# A helical minibinder against a secreted actinomycete protein

## The target and its site

The target is a secreted protein from Actinomycetes, and the sequence used here may represent only one domain of it.

Target sequence: MRKLGTLVTSLGLLALGAAFPSTAQAAPQQGYYCDQTWSQTGRDGYVRAWSGFDCTGTLLGAAYDNDLSWGDQGGAFQNRDAYEVKSVMNNGYVGGRDVVAFYEIHNSGASYVCLSPYELYADDITDNHFTSGAPVNHIAFHRWMTAADCAGNSWLT

The site combines a helical stretch of the target, from Tyr32 to Ser39, with the surrounding loops. These contribute Gln29 to Gly31, Arg43, Val94, Tyr118 to Tyr121, Asp123 and Thr157, so the surface mixes aromatic, aliphatic, polar and charged groups.

The binder is a 64-residue minibinder with three helices.

Starting sequence: VTIEEVKAMLERLVKKNERRGQFLLERFERILRENENGSPSDKASFEERLRETAALARKAARRQ

In silico complex, binder last:
Amino acid sequence: MRKLGTLVTSLGLLALGAAFPSTAQAAPQQGYYCDQTWSQTGRDGYVRAWSGFDCTGTLLGAAYDNDLSWGDQGGAFQNRDAYEVKSVMNNGYVGGRDVVAFYEIHNSGASYVCLSPYELYADDITDNHFTSGAPVNHIAFHRWMTAADCAGNSWLT
Amino acid sequence: VTIEEVKAMLERLVKKNERRGQFLLERFERILRENENGSPSDKASFEERLRETAALARKAARRQ
């Protein structure tokens, strides 16, 4: 196995010698763009959602508080956001109610999935499951809660 | 986490995922440079950004 100690040097040479076209053809599920977005936003107290994987596409909204219906008008998430969402980010401050629970069914607390402030984001929610076992292919609403409230439950990764 | 621990994590990550590893290594180096030029009052911010870089590296290592 060769050491990768020369990769830092190779980065400098790649930046100087070969300008690859920036056509990101289709690798949104690698987490690369979510990493960039986190580096620009950090912890500012919001939960965010995007219509594309890997924090790409349209920013559907950013909520500081709970949003008890993503499908209604009003609040940070509205209209079709419940069904367009593909990736989410927990930019919440650490402490207190710093976990975001995303719920499957409007007006029901029975099925949800949690995103830890230490997991940071889920670049593809659709390969995760609610506590019901259903795939996370839509989000009806969200609430901020404590880690204890989510202990032993389903967690987004 | 320590600087040495994060560096080791990122060196391993580059072997598994060169693109994400290189981006996070560049972030790490930037955080170190900014810390060298910062005041003592910025120590908590540096430590938080170091912890965040470690979290990003762990997440990338899980291949999310």
């Amino acid at each position: 196995m060769r050491k990768l100690g020369t990769l830092v040097t190779s980065l400098g040479l790649l930046a100087l010698g070969a300008a690859f076209p920036s056509t990101a053809q289709a690798a949104p599920q690698q987490g690369y763009y979510c990493d960039q977005t986190w580096s620009q936003t950090g912890r500012d107290g919001y939960v965010r959602a995007w219509s594309g994987f890997d924090c790409t596409g349209t920013l559907l909204g950013a909520a500081y508080d709970n949003d008890l219906s993503w499908g209604d008008q009003g609040g940070a998430f509205q209209n079709r956001d419940a069904y367009e969402v593909k990736s989410v980010m927990n930019n919440g401050y650490v402490g207190g109610r710093d976990v975001v629970a995303f719920y499957e069914i409007h007006n029901s607390g029975a099925s949800y999935v949690c995103l830890s402030p230490y997991e940071l984001y889920a670049d593809d929610i659709t390969d995760n499951h609610f506590t019901s076992g259903a795939p996370v292919n839509h989000i009806a609403f969200h609430r901020w809660m404590t880690a204890a409230d989510c202990a032993g439950n389903s967690w987004l990764t | 986490v320590t600087i040495e621990e994060v560096k080791a994590m990122l060196e391993r990550l580059v072997k598994k995922n060169e693109r994400r590893g290189q981006f996070l290594l560049e972030r790490f180096e930037r955080i170190l440079r900014e810390n060298e030029n910062g005041s003592p009052s910025d120590k908590a911010s540096f430590e938080e950004r170091l912890r965040e870089t470690a979290a990003l590296a762990r997440k990338a290592a899980r291949r999310q």

All structures and binding effects described here are computed, and none has been measured. Each variant is made from, and compared with, the parent sequence, meaning the best design up to that point. Edits are always to the binder. The starting design has no reliably predicted position on the target.

## The surfaces of the binder's helices

The first variant changes arginine 19 to glutamine in helix 2 and leucine 56 to asparagine in helix 3, and the modelled interaction gets weaker. One edit removes a positive charge and the other replaces a hydrophobic side chain with a small amide. Neither parent nor variant docks convincingly, so no contact can account for the difference.

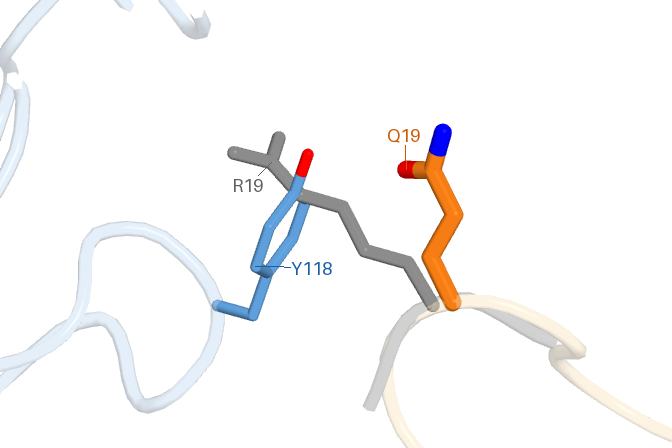
Arginine 19 to glutamine near target Tyr118, with the old binder laid onto the new pose; in the close-ups the old side chain is gray, the new one orange and target residues blue. Only one of the repeated predictions is pictured each time, with dashes for its possible hydrogen bonds; the description keeps to bonds found in a majority of the models.

Combining valine 14 to leucine, arginine 19 to tyrosine and lysine 59 to threonine is disfavored by the calculation. The edits touch all three helices, adding hydrophobic bulk and removing positive charge. The binder's placement remains uncertain, and their effects cannot be separated.

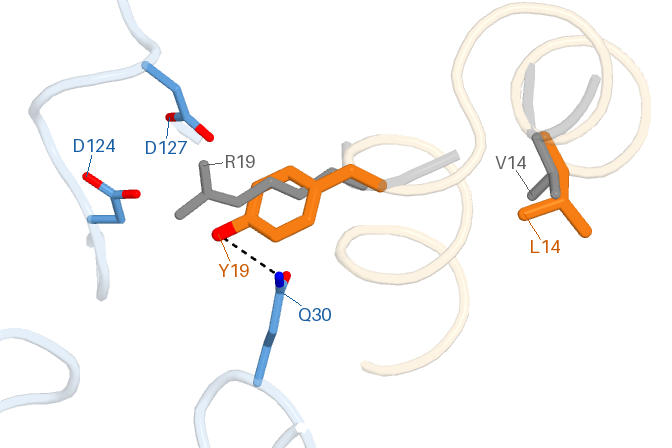
Arginine 19 to tyrosine and valine 14 to leucine, with target Gln30, Asp124 and Asp127.

Arginine 20 to glutamine, arginine 27 to serine and lysine 59 to tyrosine are together predicted to destabilize the complex. Each removes a basic side chain from helix 2 or 3. The loss of charge may matter, but there is no dependable pose against which to check that idea.

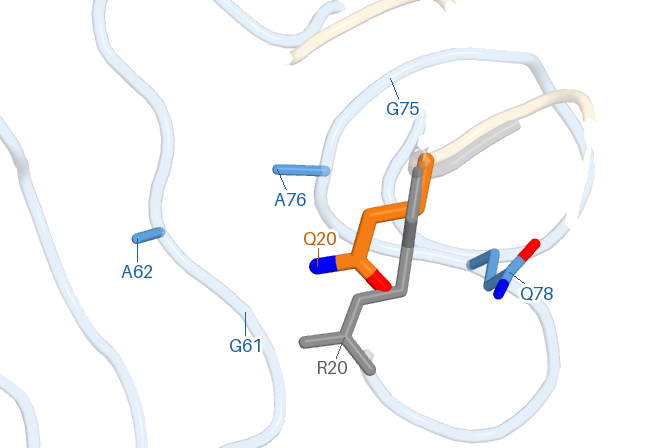
Arginine 20 to glutamine, with target Gly61, Ala62, Gly75, Ala76 and Gln78.

With glutamate 26 to glutamine alone, the modelled interaction weakens. This helix 2 edit keeps the side chain's shape while removing its negative charge. The binder still finds no settled site, leaving the result unexplained.

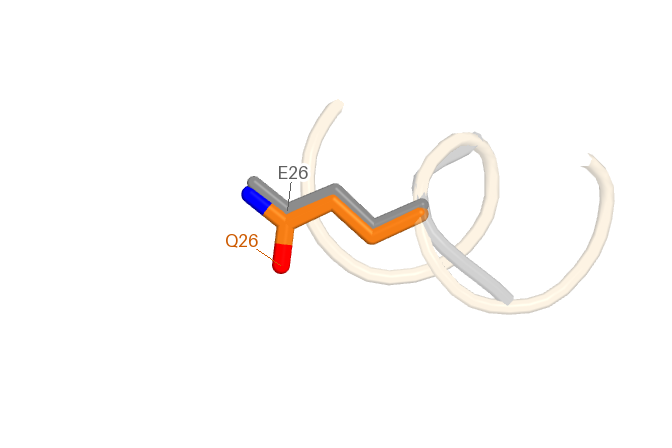
Glutamate 26 to glutamine, with no target residue close enough to be drawn.

The equivalent edit in helix 3, glutamate 52 to glutamine, is also disfavored by the calculation. An amide can form hydrogen bonds but not a salt bridge, although no particular partner can be identified while the docking is in doubt.

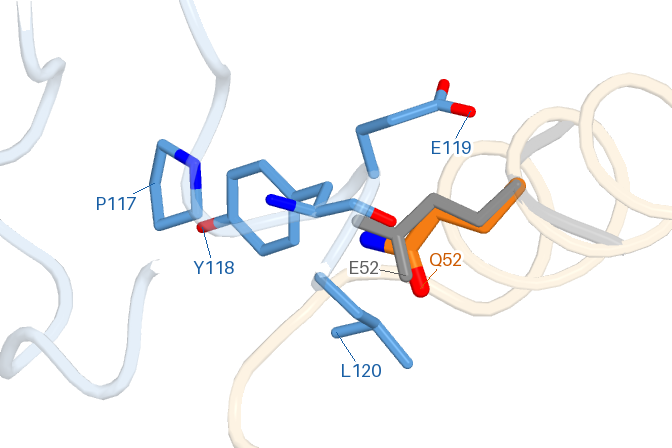
Glutamate 52 to glutamine, with target Pro117, Tyr118, Glu119 and Leu120.

Arginine 19 to tyrosine, now made by itself, is predicted to destabilize the complex. Exchanging a flexible cation for an aromatic ring does not give helix 2 a defined place on the target. The starting design remains the parent sequence.

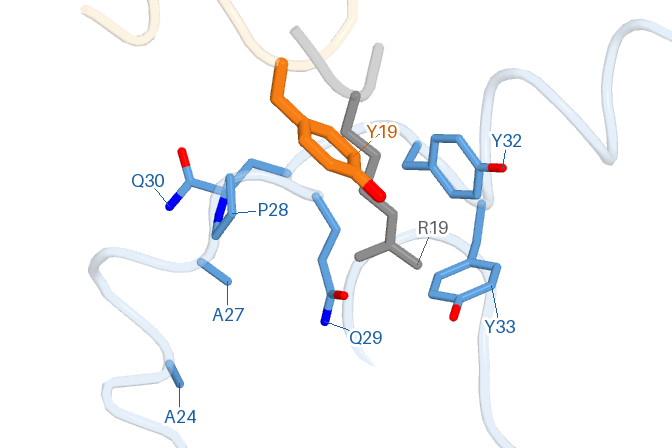
Arginine 19 to tyrosine, with target Pro28, Gln29, Gln30, Tyr32 and Tyr33.

## The contacts along helices 2 and 3

When arginine 19 to lysine is paired with arginine 20 to histidine, the modelled interaction gets stronger, and both edits are carried forward. The binder now adopts a well-defined pose. Its Lys19 lies against target Tyr32, while its His20 rests on target Gly31 and Tyr32 and forms a hydrogen bond with Asp35. A compact imidazole plausibly suits this spot because it can approach the exposed backbone at a glycine while offering a polar nitrogen to a carboxylate. The gain belongs to the pair, since neither edit is made alone.

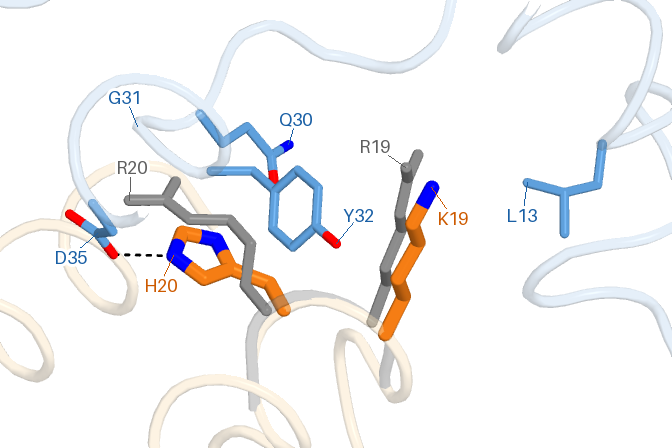
Arginine 20 to histidine and arginine 19 to lysine, with target Gln30, Gly31, Tyr32 and Asp35.

Alanine 61 to leucine, in helix 3, is favored by the calculation and enters the parent sequence. Neither side chain makes a persistent contact with the target, but the interface changes elsewhere. Binder Leu56 gains packing against target Trp38 and loses it against Tyr121, and binder Glu48 loses its salt bridge with target Arg43. The larger residue may adjust how helix 3 sits, though the contacts do not directly explain the benefit.

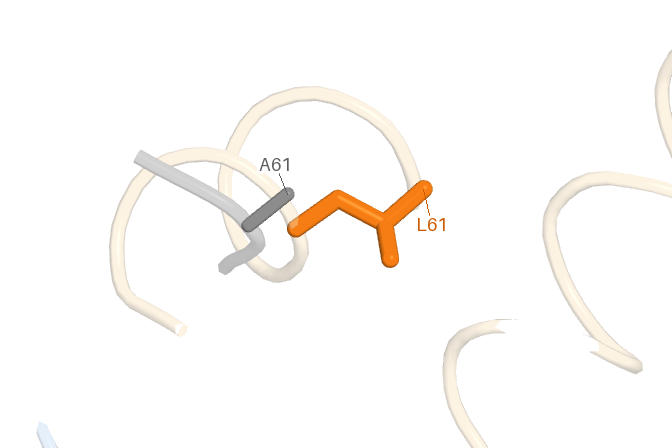
Alanine 61 to leucine, with no target residue close enough to be drawn.

Histidine 20 to leucine is predicted to destabilize the complex severely. The histidine packs on target Gly31 and Tyr32 and hydrogen-bonds to Asp35, whereas the leucine variant has no trustworthy pose at all. Leucine offers similar bulk but is neither flat nor polar. The likely inference is that this position depends on the ring's shape, its hydrogen bond, or both.

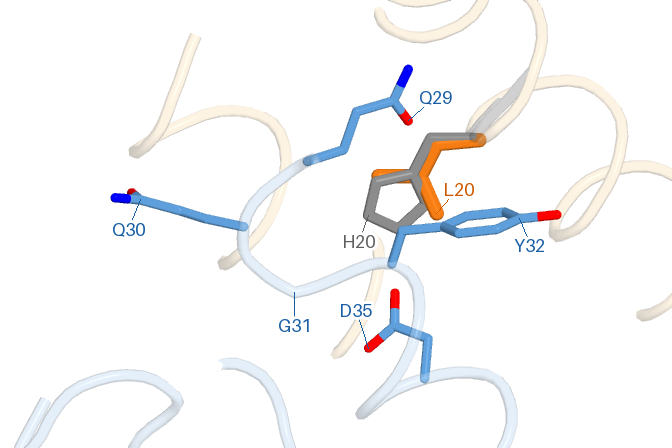
Histidine 20 to leucine, with target Gln30, Gly31, Tyr32 and Asp35.

The next variant carries asparagine 17 to aspartate, lysine 19 to glutamate and phenylalanine 23 to glutamine, and its modelled interaction is weaker. In the loop before helix 2, binder Asp17 gains a contact with target Gln29, and binder Glu19 still lies on target Tyr32. Binder Phe23 packs on target Tyr32, Asp35 and Gln36; its replacement keeps only the Tyr32 packing and adds hydrogen bonds to the backbone of Tyr32 and Gln36. These bonds may be a poor trade for nonpolar coverage, or the added negative charge may be unwelcome near target Asp35.

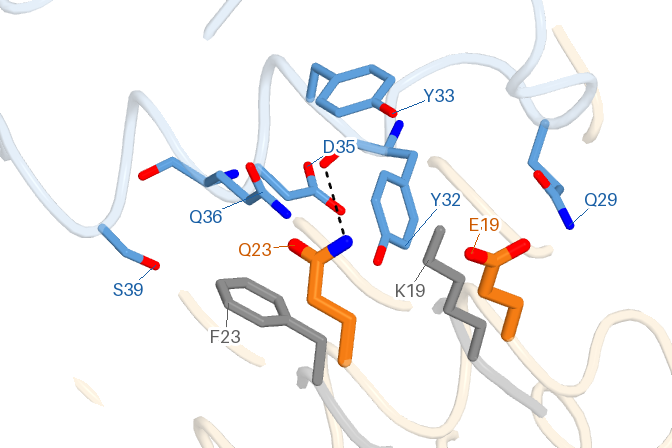
Phenylalanine 23 to glutamine and lysine 19 to glutamate, with target Gln29, Tyr32, Asp35 and Gln36.

Phenylalanine 23 to leucine together with arginine 63 to tyrosine is strongly disfavored by the calculation. In the parent sequence, Phe23 covers target Tyr32, Asp35 and Gln36, while Arg63, near the binder's C terminus, packs on target Gln30 and forms a salt bridge with Asp123. After the edits the binder can no longer be placed with confidence. Tyrosine cannot replace that ion pair, but this variant alone does not show which edit is responsible.

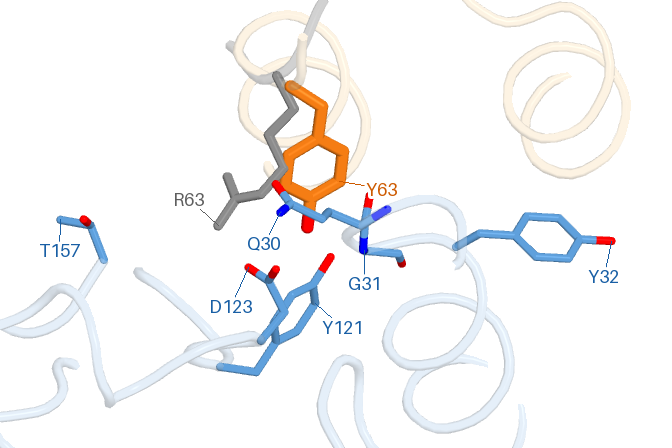
Arginine 63 to tyrosine, with target Gln30, Gly31, Tyr32, Tyr121 and Asp123.

## The surfaces around target Trp38 and Tyr32

Leucine 56 to methionine makes the modelled interaction much stronger and is retained. Both side chains reach from helix 3 to the same target residues, Asp35, Trp38 and Leu120, so the gain presumably lies in the quality of the fit. Methionine is longer, unbranched and more flexible, and its polarizable sulfur often sits well against aromatic rings. It may fill the space between the target's tryptophan and leucine more closely.

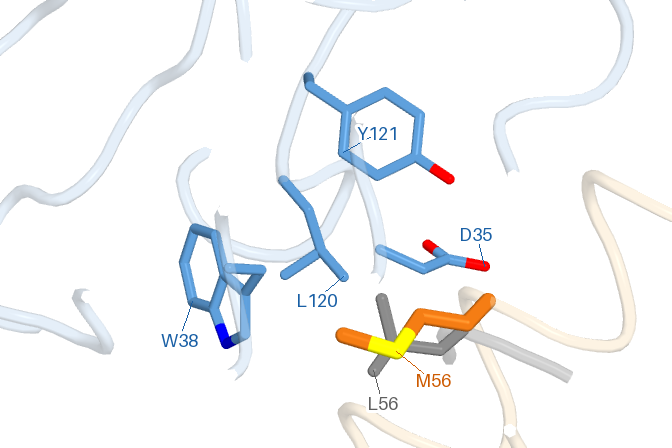
Leucine 56 to methionine, with target Asp35, Trp38, Leu120 and Tyr121.

Valine 14 to alanine leaves the modelled interaction essentially unchanged, and the parent sequence keeps its valine. The pose shifts, but neither residue at this helix 1 position touches the target consistently, which fits the lack of a clear effect.

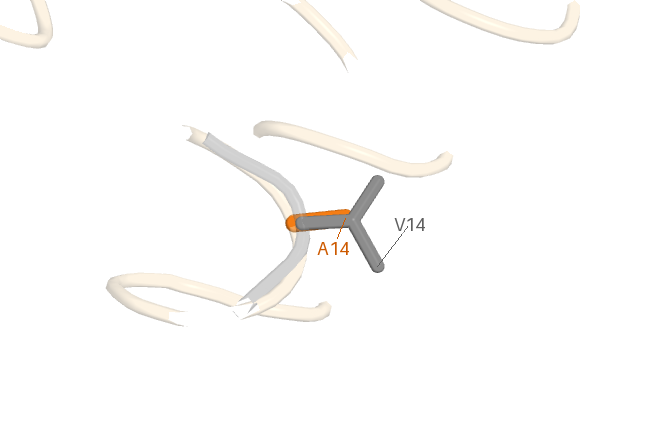
Valine 14 to alanine, with no target residue close enough to be drawn.

The calculation heavily disfavors phenylalanine 23 to tyrosine. The phenyl ring lies against target Tyr32, Asp35 and Gln36, and adding just a hydroxyl leaves the binder without a reliable pose. There may be no room for the longer side chain, or the hydroxyl may be buried without a suitable partner.

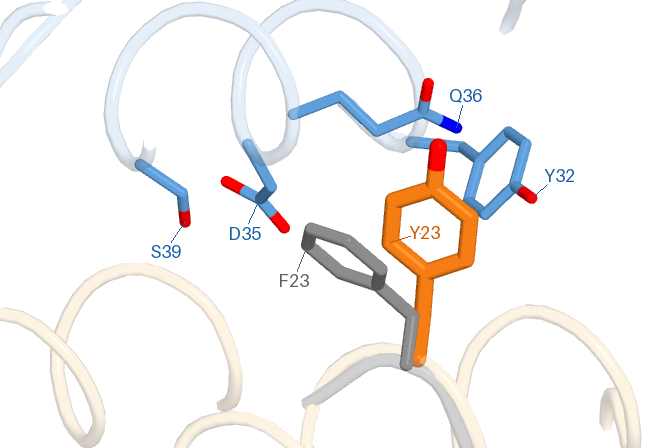
Phenylalanine 23 to tyrosine, with target Tyr32, Asp35, Gln36 and Ser39.

A variant combining phenylalanine 23 to leucine, proline 40 to isoleucine and glutamate 52 to aspartate is predicted to stabilize the complex and becomes the parent sequence. Binder Leu23 preserves the packing on target Tyr32, Asp35 and Gln36, while loop position 40 makes no steady target contact before or after. The shorter Asp52 keeps the salt bridge with target Arg43 and the packing on Trp38, gives up a hydrogen bond to Trp38, and gains contact with Leu120. Binder Glu48 also comes to rest against target Arg43.

No single edit can take the credit. Leucine is evidently tolerated at position 23 here, however, which points to the removal of binder Arg63 as the likelier cause of the earlier loss, although the surrounding sequence differs.

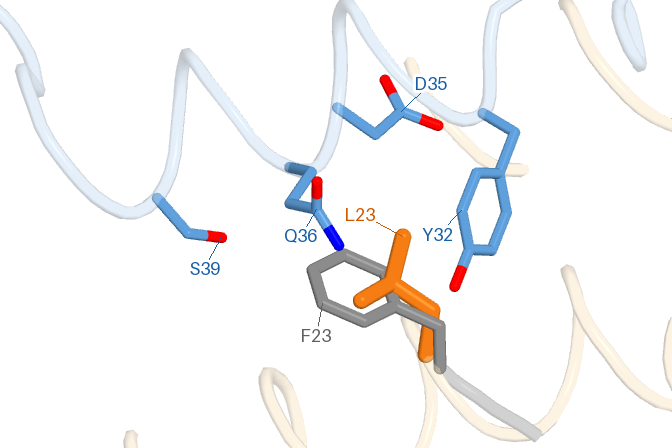
Phenylalanine 23 to leucine, with target Tyr32, Asp35, Gln36 and Ser39.

With lysine 19 to tyrosine, the modelled interaction becomes far weaker. The lysine packs along target Tyr32, whereas the tyrosine only grazes it, and a new contact between binder Arg51 and target Tyr118 does not compensate. Since glutamate also keeps the Tyr32 contact, a flexible chain seems better able to follow that ring than a rigid aromatic group.

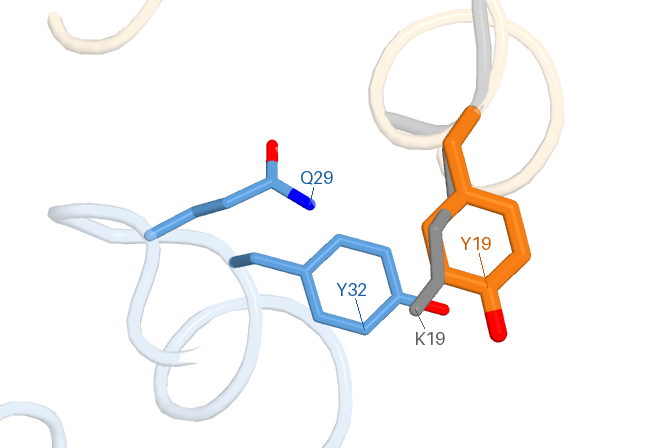
Lysine 19 to tyrosine, with target Gln29 and Tyr32.

## The interface as a whole

The best design carries Lys19, His20, Leu23, Ile40, Asp52, Met56 and Leu61 in place of the starting residues. It is predicted to bind far more favorably than the starting design, through a confidently modelled interface.

Final sequence: VTIEEVKAMLERLVKKNEKHGQLLLERFERILRENENGSISDKASFEERLRDTAAMARKALRRQ

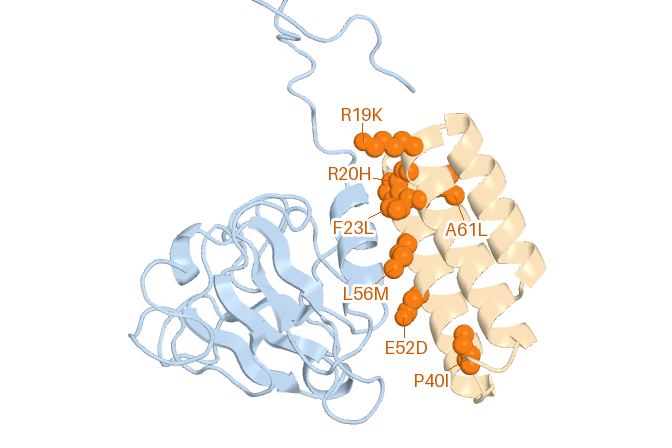
The final complex, with the target in pale blue, the binder in pale orange and side chains that differ from the start as orange spheres.

On helix 2, the predictions favor a flexible lysine at binder position 19 against target Tyr32, a histidine at 20 that lies on Gly31 and Tyr32 and hydrogen-bonds to Asp35, and a nonpolar leucine or phenylalanine at 23. Binder Asn17 and Leu24 extend this patch to target Gln29 and Asp35, respectively.

On helix 3, they favor methionine at 56 against target Trp38 and Leu120, with binder Ala55 also touching Leu120. Complementary charges flank this center in the model: binder Glu48 and Asp52 pair with target Arg43, binder Lys59 pairs with target Glu119 and hydrogen-bonds to the backbone of Tyr121, and binder Arg63 pairs with target Asp123. Leucine at 61 is favored without contacting the target.

The clearest choices to avoid, according to the calculation, are tyrosine at binder positions 19 and 23 and leucine at 20. Removing the charges at 52, 59 or 63 also appears unwise, although that evidence comes from combined edits or from designs with uncertain poses.